Designing an antibody Fv against a lipoyl-binding domain-containing protein

The starting design is an antibody Fv that sits along a strand and a neighbouring loop of a lipoyl-binding domain-containing protein from a Planctomycetaceae bacterium.

Target sequence: MDATSCLELVTPDFGLANELLVVTAWLAKSGDSVTHGEPLVEITANDVTIGVSAPASGTLRQLCVEEDTVVTAGDVLAQIDLEET

Starting design: VH: QVQLVQSGAEVKKPGSSVKVSCKASGGSFSSYYTSWVRQAPGQGLEWMGGILPSRGAWNYAQKFQGRVTITADESTSTAYMELSSLRSEDTAVYYCARASDDLLGYSRASLFVLSIWGQGTTVTVSS VL: QSALTQPASVSASPGQSITISCTGTSSEIGDDNYVSWYQQHPGKAPKLLIFDDSKRPSGVSHRFSGSKSGNTASLTISGLQAEDEADYYCASLQSGGANVFGTGTKVTVL

The two are predicted to dock like this:
């Protein structure tokens, strides 16, 4: 099944201790083809919006958190199956 | 040793867009957070957002929702800030800034300390 | 976005010491919010003076010192010199990586 490399999309570390971040919008869904640099998810911290883009091209295998979920830096947001060579 | 060199001054009409570039030379680019800060004439500094290319992450102040796009081209070590739907209130000097190597490791906040600044790009929005 | 409160201006004679305050709410300036200070001469980009509340980068004069107590950060300039005449801004690091700047203080050397 999983003969390809897999990458985790993680919540970026932009903050200080006890930072509360909320996933506010998924811009892609499980099974989508994604390209390097494509925005995948938006996260909000107070008056700041954080965008997280695909770190490599591949297939978005699984969304690990739903919209309106509180996350912290380092939490896994999704899994991406990297493109085969 | 890293220098941030910005694109030249621009004069724009209301309703148009501007895209300012910020090239890092003489050092690493993708592992650093490049911040965008603007300053209207006679006013203080205002943080707009930034980008950390190695993490595929970027951010912006919510007041710019729908108007700001922050991107990077790692192959040219260049960050970009595009502001659309320009109004006269957007007339300002736009700076890029980032941390220098010697500040890294002091705290989690060190990446967001602005020790290296570009020269600034004046954007004038007038009819 | 509210700005951190600074006095609009401070003036003193050469050789004197001044202190510039930077005040926010507890969520803007608290134990977990690192404060930086920037100096800006007219027509120039800002220059970092203080980071992590009280640390001085290499090449910045020991006449500049920073501190934080409660919800107020302070920049002290001792031995005031003509070249210190400039605008000074505090900045506090917020959740999500934002820097919230203060309103700015013009320092005049008499």
């Amino acid at each position: 099944m999983d003969a390809t490399s897999c990458l985790e999309l993680v919540t970026p570390d932009f903050g200080l201790a006890n930072e509360l971040l909320v996933v506010t919008a998924w811009l892609a869904k499980s099974g989508d083809s994604v390209t390097h640099g494509e925005p995948l998810v938006e996260i909000t911290a107070n008056d700041v919006t954080i965008g997280v883009s695909a770190p490599a091209s591949g297939t978005l295998r699984q969304l690990c958190v739903e919209e309106d979920t509180v996350v912290t830096a380092g939490d896994v947001l999704a899994q991406i199956d990297l493109e085969e060579t | 040793q890293v220098q941030l060199v910005q694109s030249g001054a621009e004069v724009k009409k209301p309703g148009s867009s501007v895209k300012v570039s910020c090239k890092a030379s003489g050092g690493s680019f993708s592992s650093y957070y490049t911040s965008w800060v603007r300053q209207a004439p006679g006013q203080g500094l205002e943080w707009m957002g930034g980008i950390l290319p190695s993490r595929g992450a970027w951010n912006y102040a919510q007041k710019f929702q729908g108007r700001v796009t922050i991107t990077a081209d790692e192959s040219t070590s260049t960050a970009y800030m595009e502001l659309s739907s320009l109004r006269s209130e957007d007339t300002a000097v736009y700076y890029c800034a980032r941390a220098s190597d010697d500040l890294l490791g002091y705290s989690r906040a060190s990446l967001f300390v602005l020790s290296i600044w570009g020269q600034g790009t004046t954007v004038t929005v007038s009819s | 976005q509210s700005a951190l409160t600074q006095p609009a201006s401070v003036s003193a004679s050469p050789g004197q010491s001044i202190t510039i305050s930077c005040t926010g709410t507890s969520s803007e300036i608290g134990d977990d919010n690192y404060v930086s200070w920037y100096q800006q001469h007219p027509g120039k980009a800002p220059k970092l003076l203080i980071f992590d509340d009280s640390k001085r980068p290499s090449g910045v004069s020991h006449r500049f010192s920073g501190s934080k107590s409660g919800n107020t950060a302070s920049l002290t300039i001792s031995g005031l010199q003509a070249e210190d005449e400039a605008d000074y801004y505090c900045a506090s690091l917020q959740s999500g990586g934002a820097n919230v700047f203060g309103t700015g203080t013009k320092v005049t050397v008499l």

Every structure and change in binding described here is predicted, not measured. Numbering is sequential along each chain; antibody residues are marked heavy or light, and unmarked residues belong to the target.

Heavy G56, W58, Y60 and Q62, in CDR-H2 and the adjoining framework, form a ladder of backbone hydrogen bonds with target S53, G51, T49 and D47. Heavy Y33, A57 and F112 gather around target F14, while the light chain covers target L16 and E19.

Round 1 combines heavy A57S with light S95F. The alanine rests against P12 and F14, and the original serine against E19. The result is expected to be a much weaker binder. No reliable pose emerges, so one can only infer that a hydroxyl suits the nonpolar patch poorly, or that a phenyl ring is unwelcome beside E19.

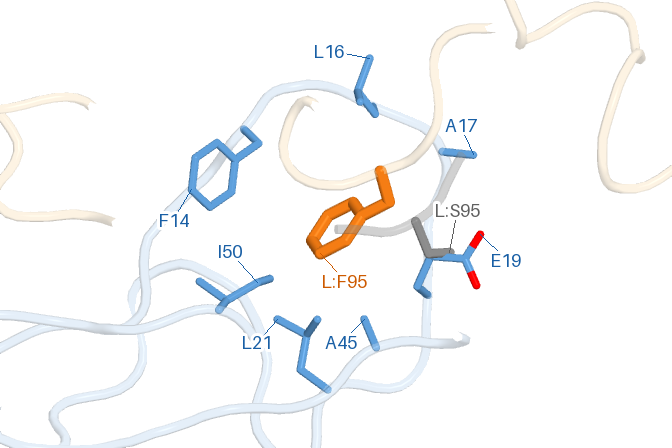
Light S95F near target L16 and E19, with the old side chain in gray, the new one in orange and target residues in blue. The close-ups each come from a single predicted structure, whose polar contacts are dashed; a bond that most other predictions lack is treated as absent in the text.

Round 2 tries heavy W58H and light G96W. The original tryptophan lies against its backbone partner G51, and the glycine backbone hydrogen-bonds to E19. This pair is expected to give a weaker binder. Its placement is uncertain; crowding in CDR-L3 is plausible, but the substitutions cannot be judged separately.

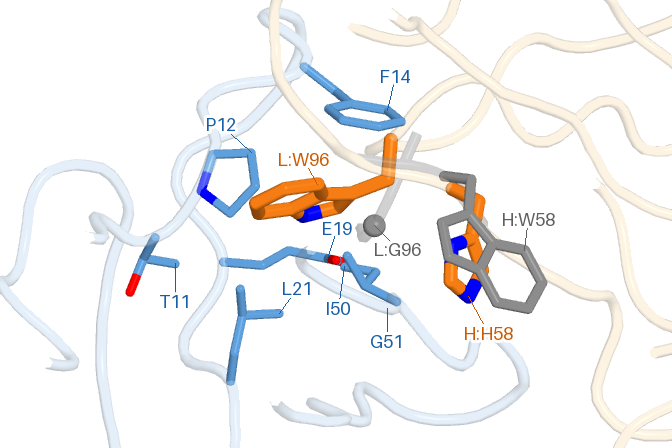
Light G96W and heavy W58H with target F14, E19, I50 and G51.

Round 3 makes light N33H, where the asparagine grazes L16, and light G96M, again at the E19 hydrogen bond. A much weaker binder is expected. The complex has no dependable arrangement, though a second setback involving light G96 suggests that a side chain there is costly.

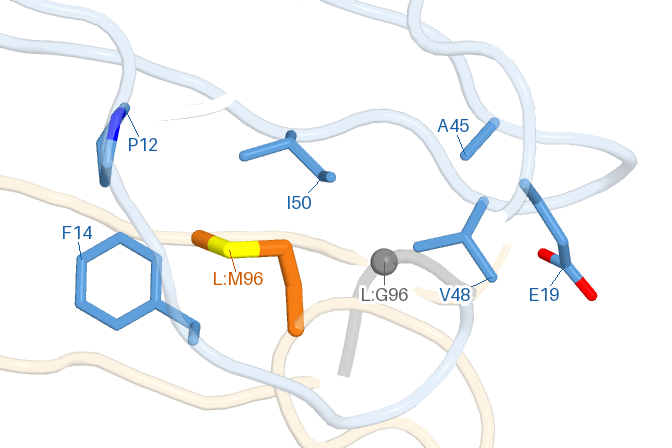
Light G96M with target E19, V48 and I50.

Round 4 brings heavy A99V and Y106G, at CDR-H3 positions with no lasting target contact. The design is expected to be a stronger binder and becomes the running best. Neither new residue holds the target, and light S95 stops leaning on E19, so the contacts do not explain the gain. An effect on the loop's own shape is possible.

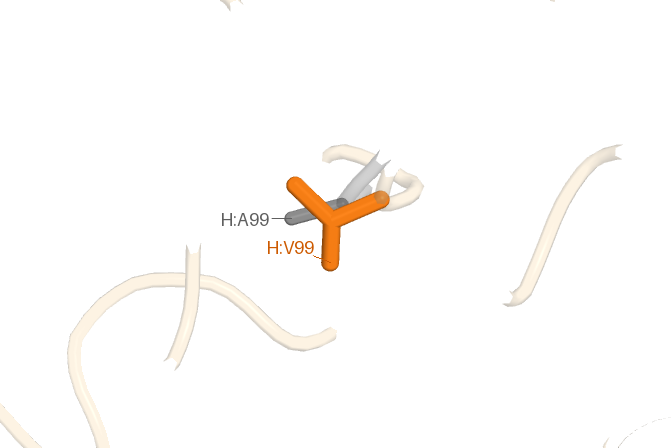
Heavy A99V, with no target residue close enough to draw.

Round 5 tests light G96A alone, at the glycine bonded to E19. It is expected to be a weaker binder than the running best. The alanine keeps that bond and nestles against V48 and I50, while light S95 gains a hydrogen bond to N46. The loss despite added contacts suggests that the loop needs glycine's small size or backbone freedom.

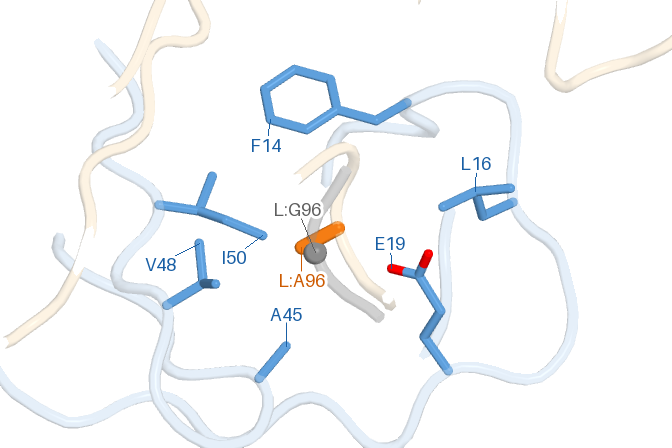
Light G96A among target E19, V48 and I50.

Round 6 reverses a charge with heavy R55E, where the arginine has no settled partner on the target. This is expected to make a stronger binder, and it is carried forward. The glutamate only brushes D13, but heavy Q65 now hydrogen-bonds to T49, and heavy R108 to the D13 backbone. Since two acidic side chains should repel, the benefit is probably indirect.

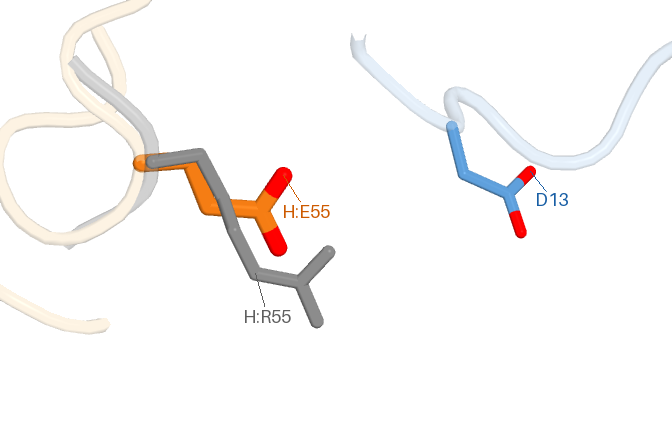
Heavy R55E beside target D13.

Round 7 pairs heavy L52I with heavy W58H. The leucine makes no persistent contact; the tryptophan now touches P39 and G51 and hydrogen-bonds to S53, besides its backbone bond. The variant is expected to be a stronger binder and takes over as the running best. Histidine retains just the G51 contacts, and isoleucine skims F14. Heavy Y33 and N59 settle against target F14, and heavy F112 against G15. A closer fit around that loop may be the reason, though neither substitution can take sole credit.

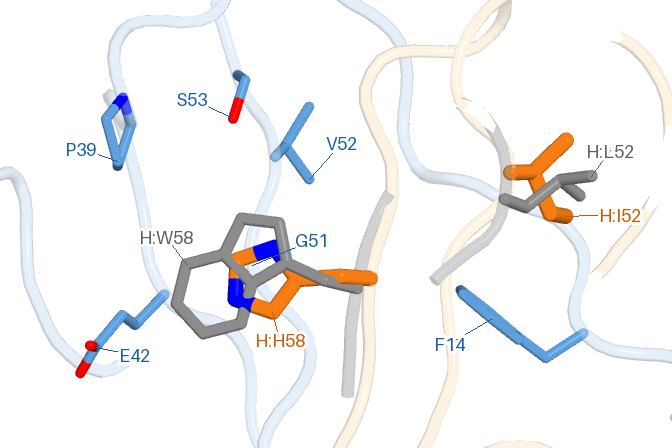
Heavy W58H and L52I with target F14, P39, G51 and S53.

Round 8 introduces light D32E and G97F, whose original residues just reach L16 and F14, respectively. Together they are expected to yield a much weaker binder. The glutamate has no stable contact, while the phenylalanine lies on F14 and G15 and bonds backbone to backbone with F14. Hydrogen bonds appear elsewhere too, but heavy W47 and Q62 lose V48, and heavy N59 loses I50. The new grip seems to come at the strand's expense.

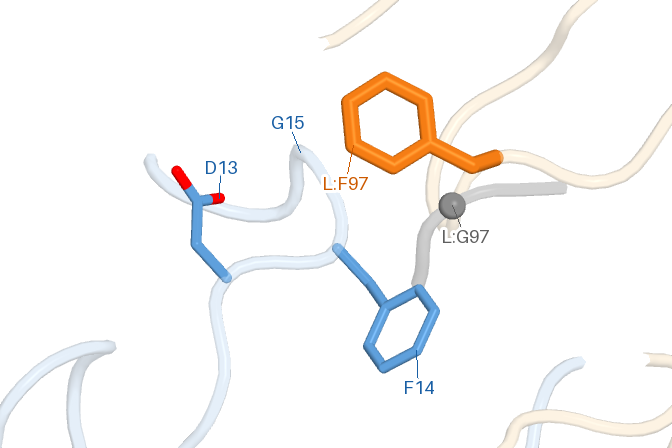
Light G97F with target D13, F14 and G15.

Round 9 makes heavy Y33F and light S95G. The tyrosine sits against F14, and the serine by now hydrogen-bonds to E19 and touches N46. The expectation is a much weaker binder. The phenylalanine lets go of F14, the glycine only grazes L16 and V48, and heavy Y60 and Q62 lose contacts with T49. Both substitutions remove a hydroxyl, and either loss could matter.

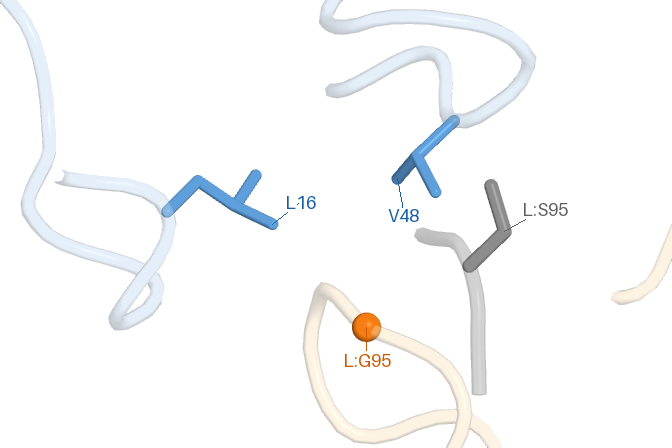
Light S95G near target L16 and V48, with the old binder laid onto the new pose.

Round 10 combines light S95Y, at the same E19 and N46 contacts, with light A98F, where alanine just reaches V48. This design is expected to be a much weaker binder. Tyrosine lies against L16 and E19 without the serine's hydrogen bond, and phenylalanine covers V48. Heavy Q62 loses V48 and heavy Q65 its bond to T49, so the added bulk may shift the heavy chain on the strand.

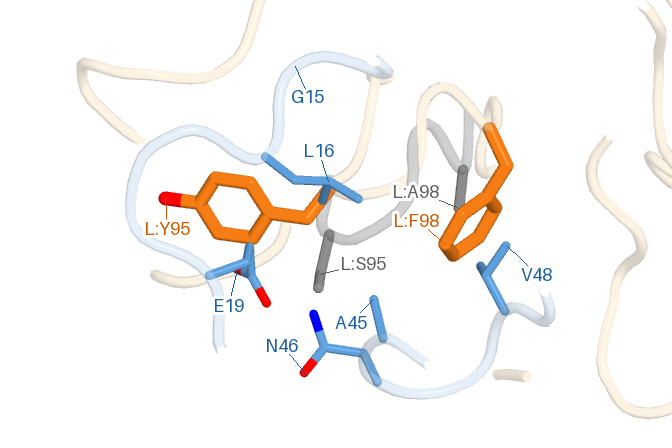
Light S95Y and A98F with target L16, E19, N46 and V48.

Round 11 tries heavy E55Y and H58W. The glutamate currently has no regular contact, and the histidine pairs with G51. A much weaker binder is expected here. Tyrosine brushes P12 and D13 and tryptophan keeps the G51 contacts, but heavy F112 and light L93 both come off G15. The pair probably undoes some of the fit gained in rounds 6 and 7.

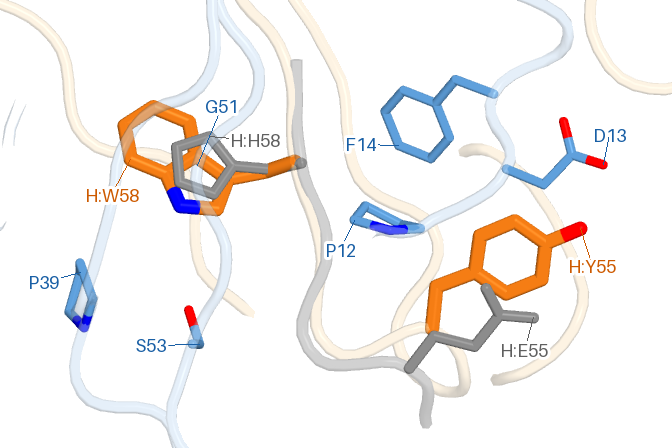
Heavy H58W and E55Y with target P12, D13 and G51.

Round 12 makes heavy G56R, at the backbone bond to S53, and heavy F112L, where the ring covers F14 and G15. The variant is expected to be a weaker binder. Arginine keeps the backbone bond, touches H36, S53 and P55, and hydrogen-bonds to H36, but leucine makes no lasting contact. Gains at the edge apparently cannot repay the lost aromatic packing.

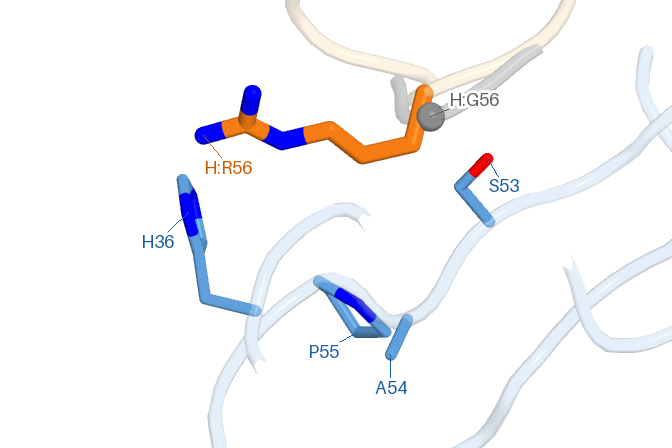
Heavy G56R with target H36, S53 and P55.

Round 13 introduces light Q94V and G97V, replacing residues in glancing contact with L16 and F14, respectively. The outcome is expected to be a much weaker binder. Light V94 has no steady partner, while light V97 presses on V48. Heavy R108 gains a salt bridge to D13, but heavy Q62 loses V48 and light G96 its E19 bond. Branched side chains may distort this turn.

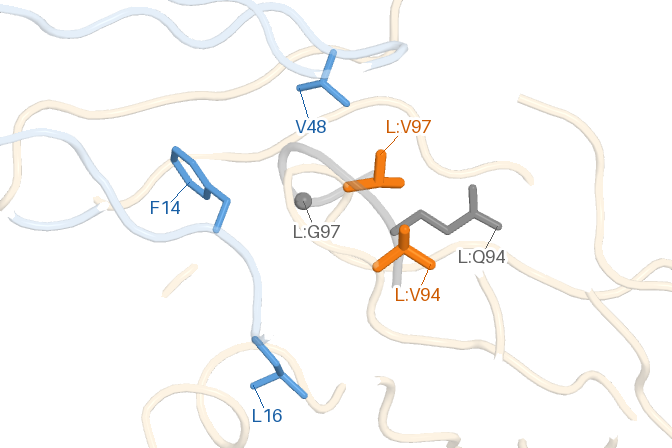
Light G97V and Q94V with target F14, L16 and V48.

Round 14 pairs heavy Y33R, at the ring against F14, with light G96Y, at the backbone bond to E19. These are expected to produce a much weaker binder. There is no trustworthy pose to inspect, but a charge beside F14 and bulk in place of the glycine are both plausible causes.

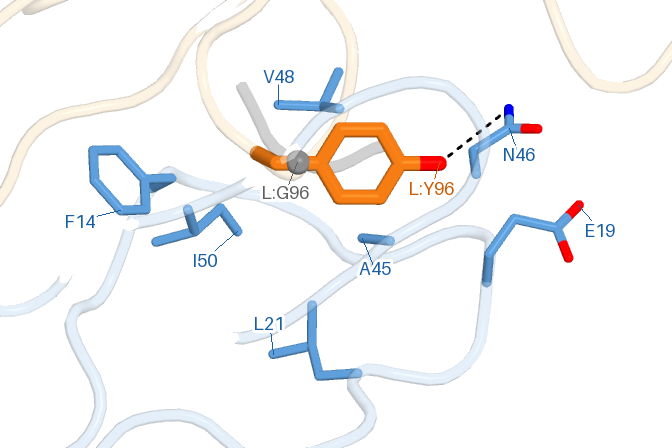
Light G96Y with target F14, E19, V48 and I50.

Round 15 combines heavy H58W and light G96A, at residues bonded to G51 and E19, respectively. The design is expected to be a weaker binder. Both bonds survive, tryptophan adds P39 and S53, and alanine adds V48 and I50, while light L93 loses G15. Given round 5, the alanine alone could account for the decline.

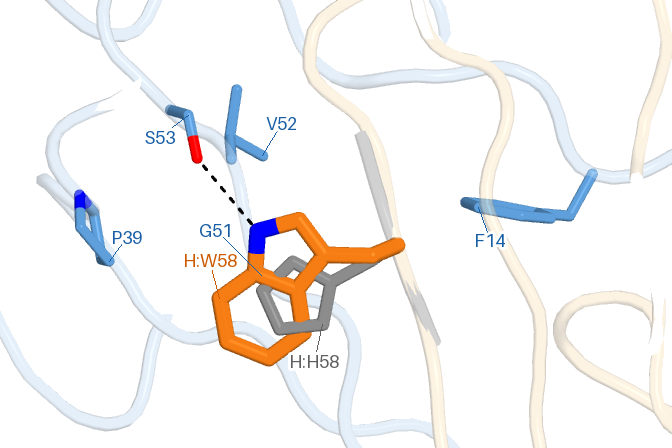
Heavy H58W with target P39, G51 and S53.

The overall best is the round 7 design, carrying heavy L52I, R55E, W58H, A99V and Y106G with an unchanged light chain. It is expected to be a much stronger binder than the start, and its interface is modelled with confidence.

Final design: VH: QVQLVQSGAEVKKPGSSVKVSCKASGGSFSSYYTSWVRQAPGQGLEWMGGIIPSEGAHNYAQKFQGRVTITADESTSTAYMELSSLRSEDTAVYYCARVSDDLLGGSRASLFVLSIWGQGTTVTVSS VL: QSALTQPASVSASPGQSITISCTGTSSEIGDDNYVSWYQQHPGKAPKLLIFDDSKRPSGVSHRFSGSKSGNTASLTISGLQAEDEADYYCASLQSGGANVFGTGTKVTVL

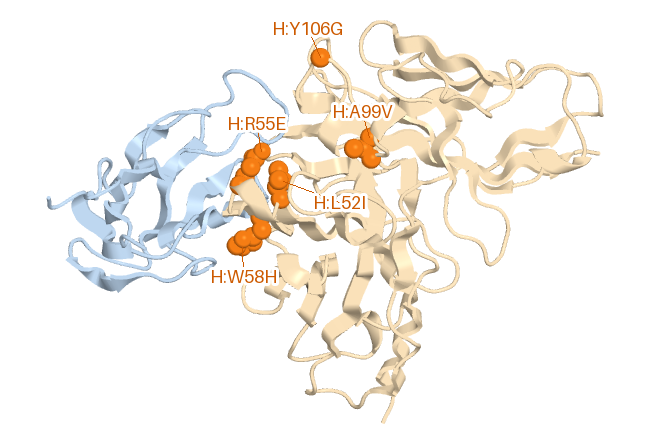
The whole final complex, with the target in pale blue, the binder in pale orange and side chains that differ from the start as orange spheres.

For this target, the predictions favor a binder that holds the strand and the F14 loop together. Along the strand, that means backbone pairing through heavy G56, H58, Y60 and Q62, packing from heavy W47 and N59 on V48 and I50, and the amides of heavy Q62 and Q65 bonding to T49. Around F14, they favor aromatic heavy Y33 and F112 with a small nonpolar heavy A57, while light L93 covers G15 and L16. Glutamate is preferred to arginine at heavy position 55.

Near E19, the predictions favor a compact CDR-L3, with a small polar light S95 and glycines at light positions 96 and 97. They argue against adding bulk to that turn, even a methyl group at light 96, and against trading the hold on V48, T49 or F14 for extra contacts elsewhere.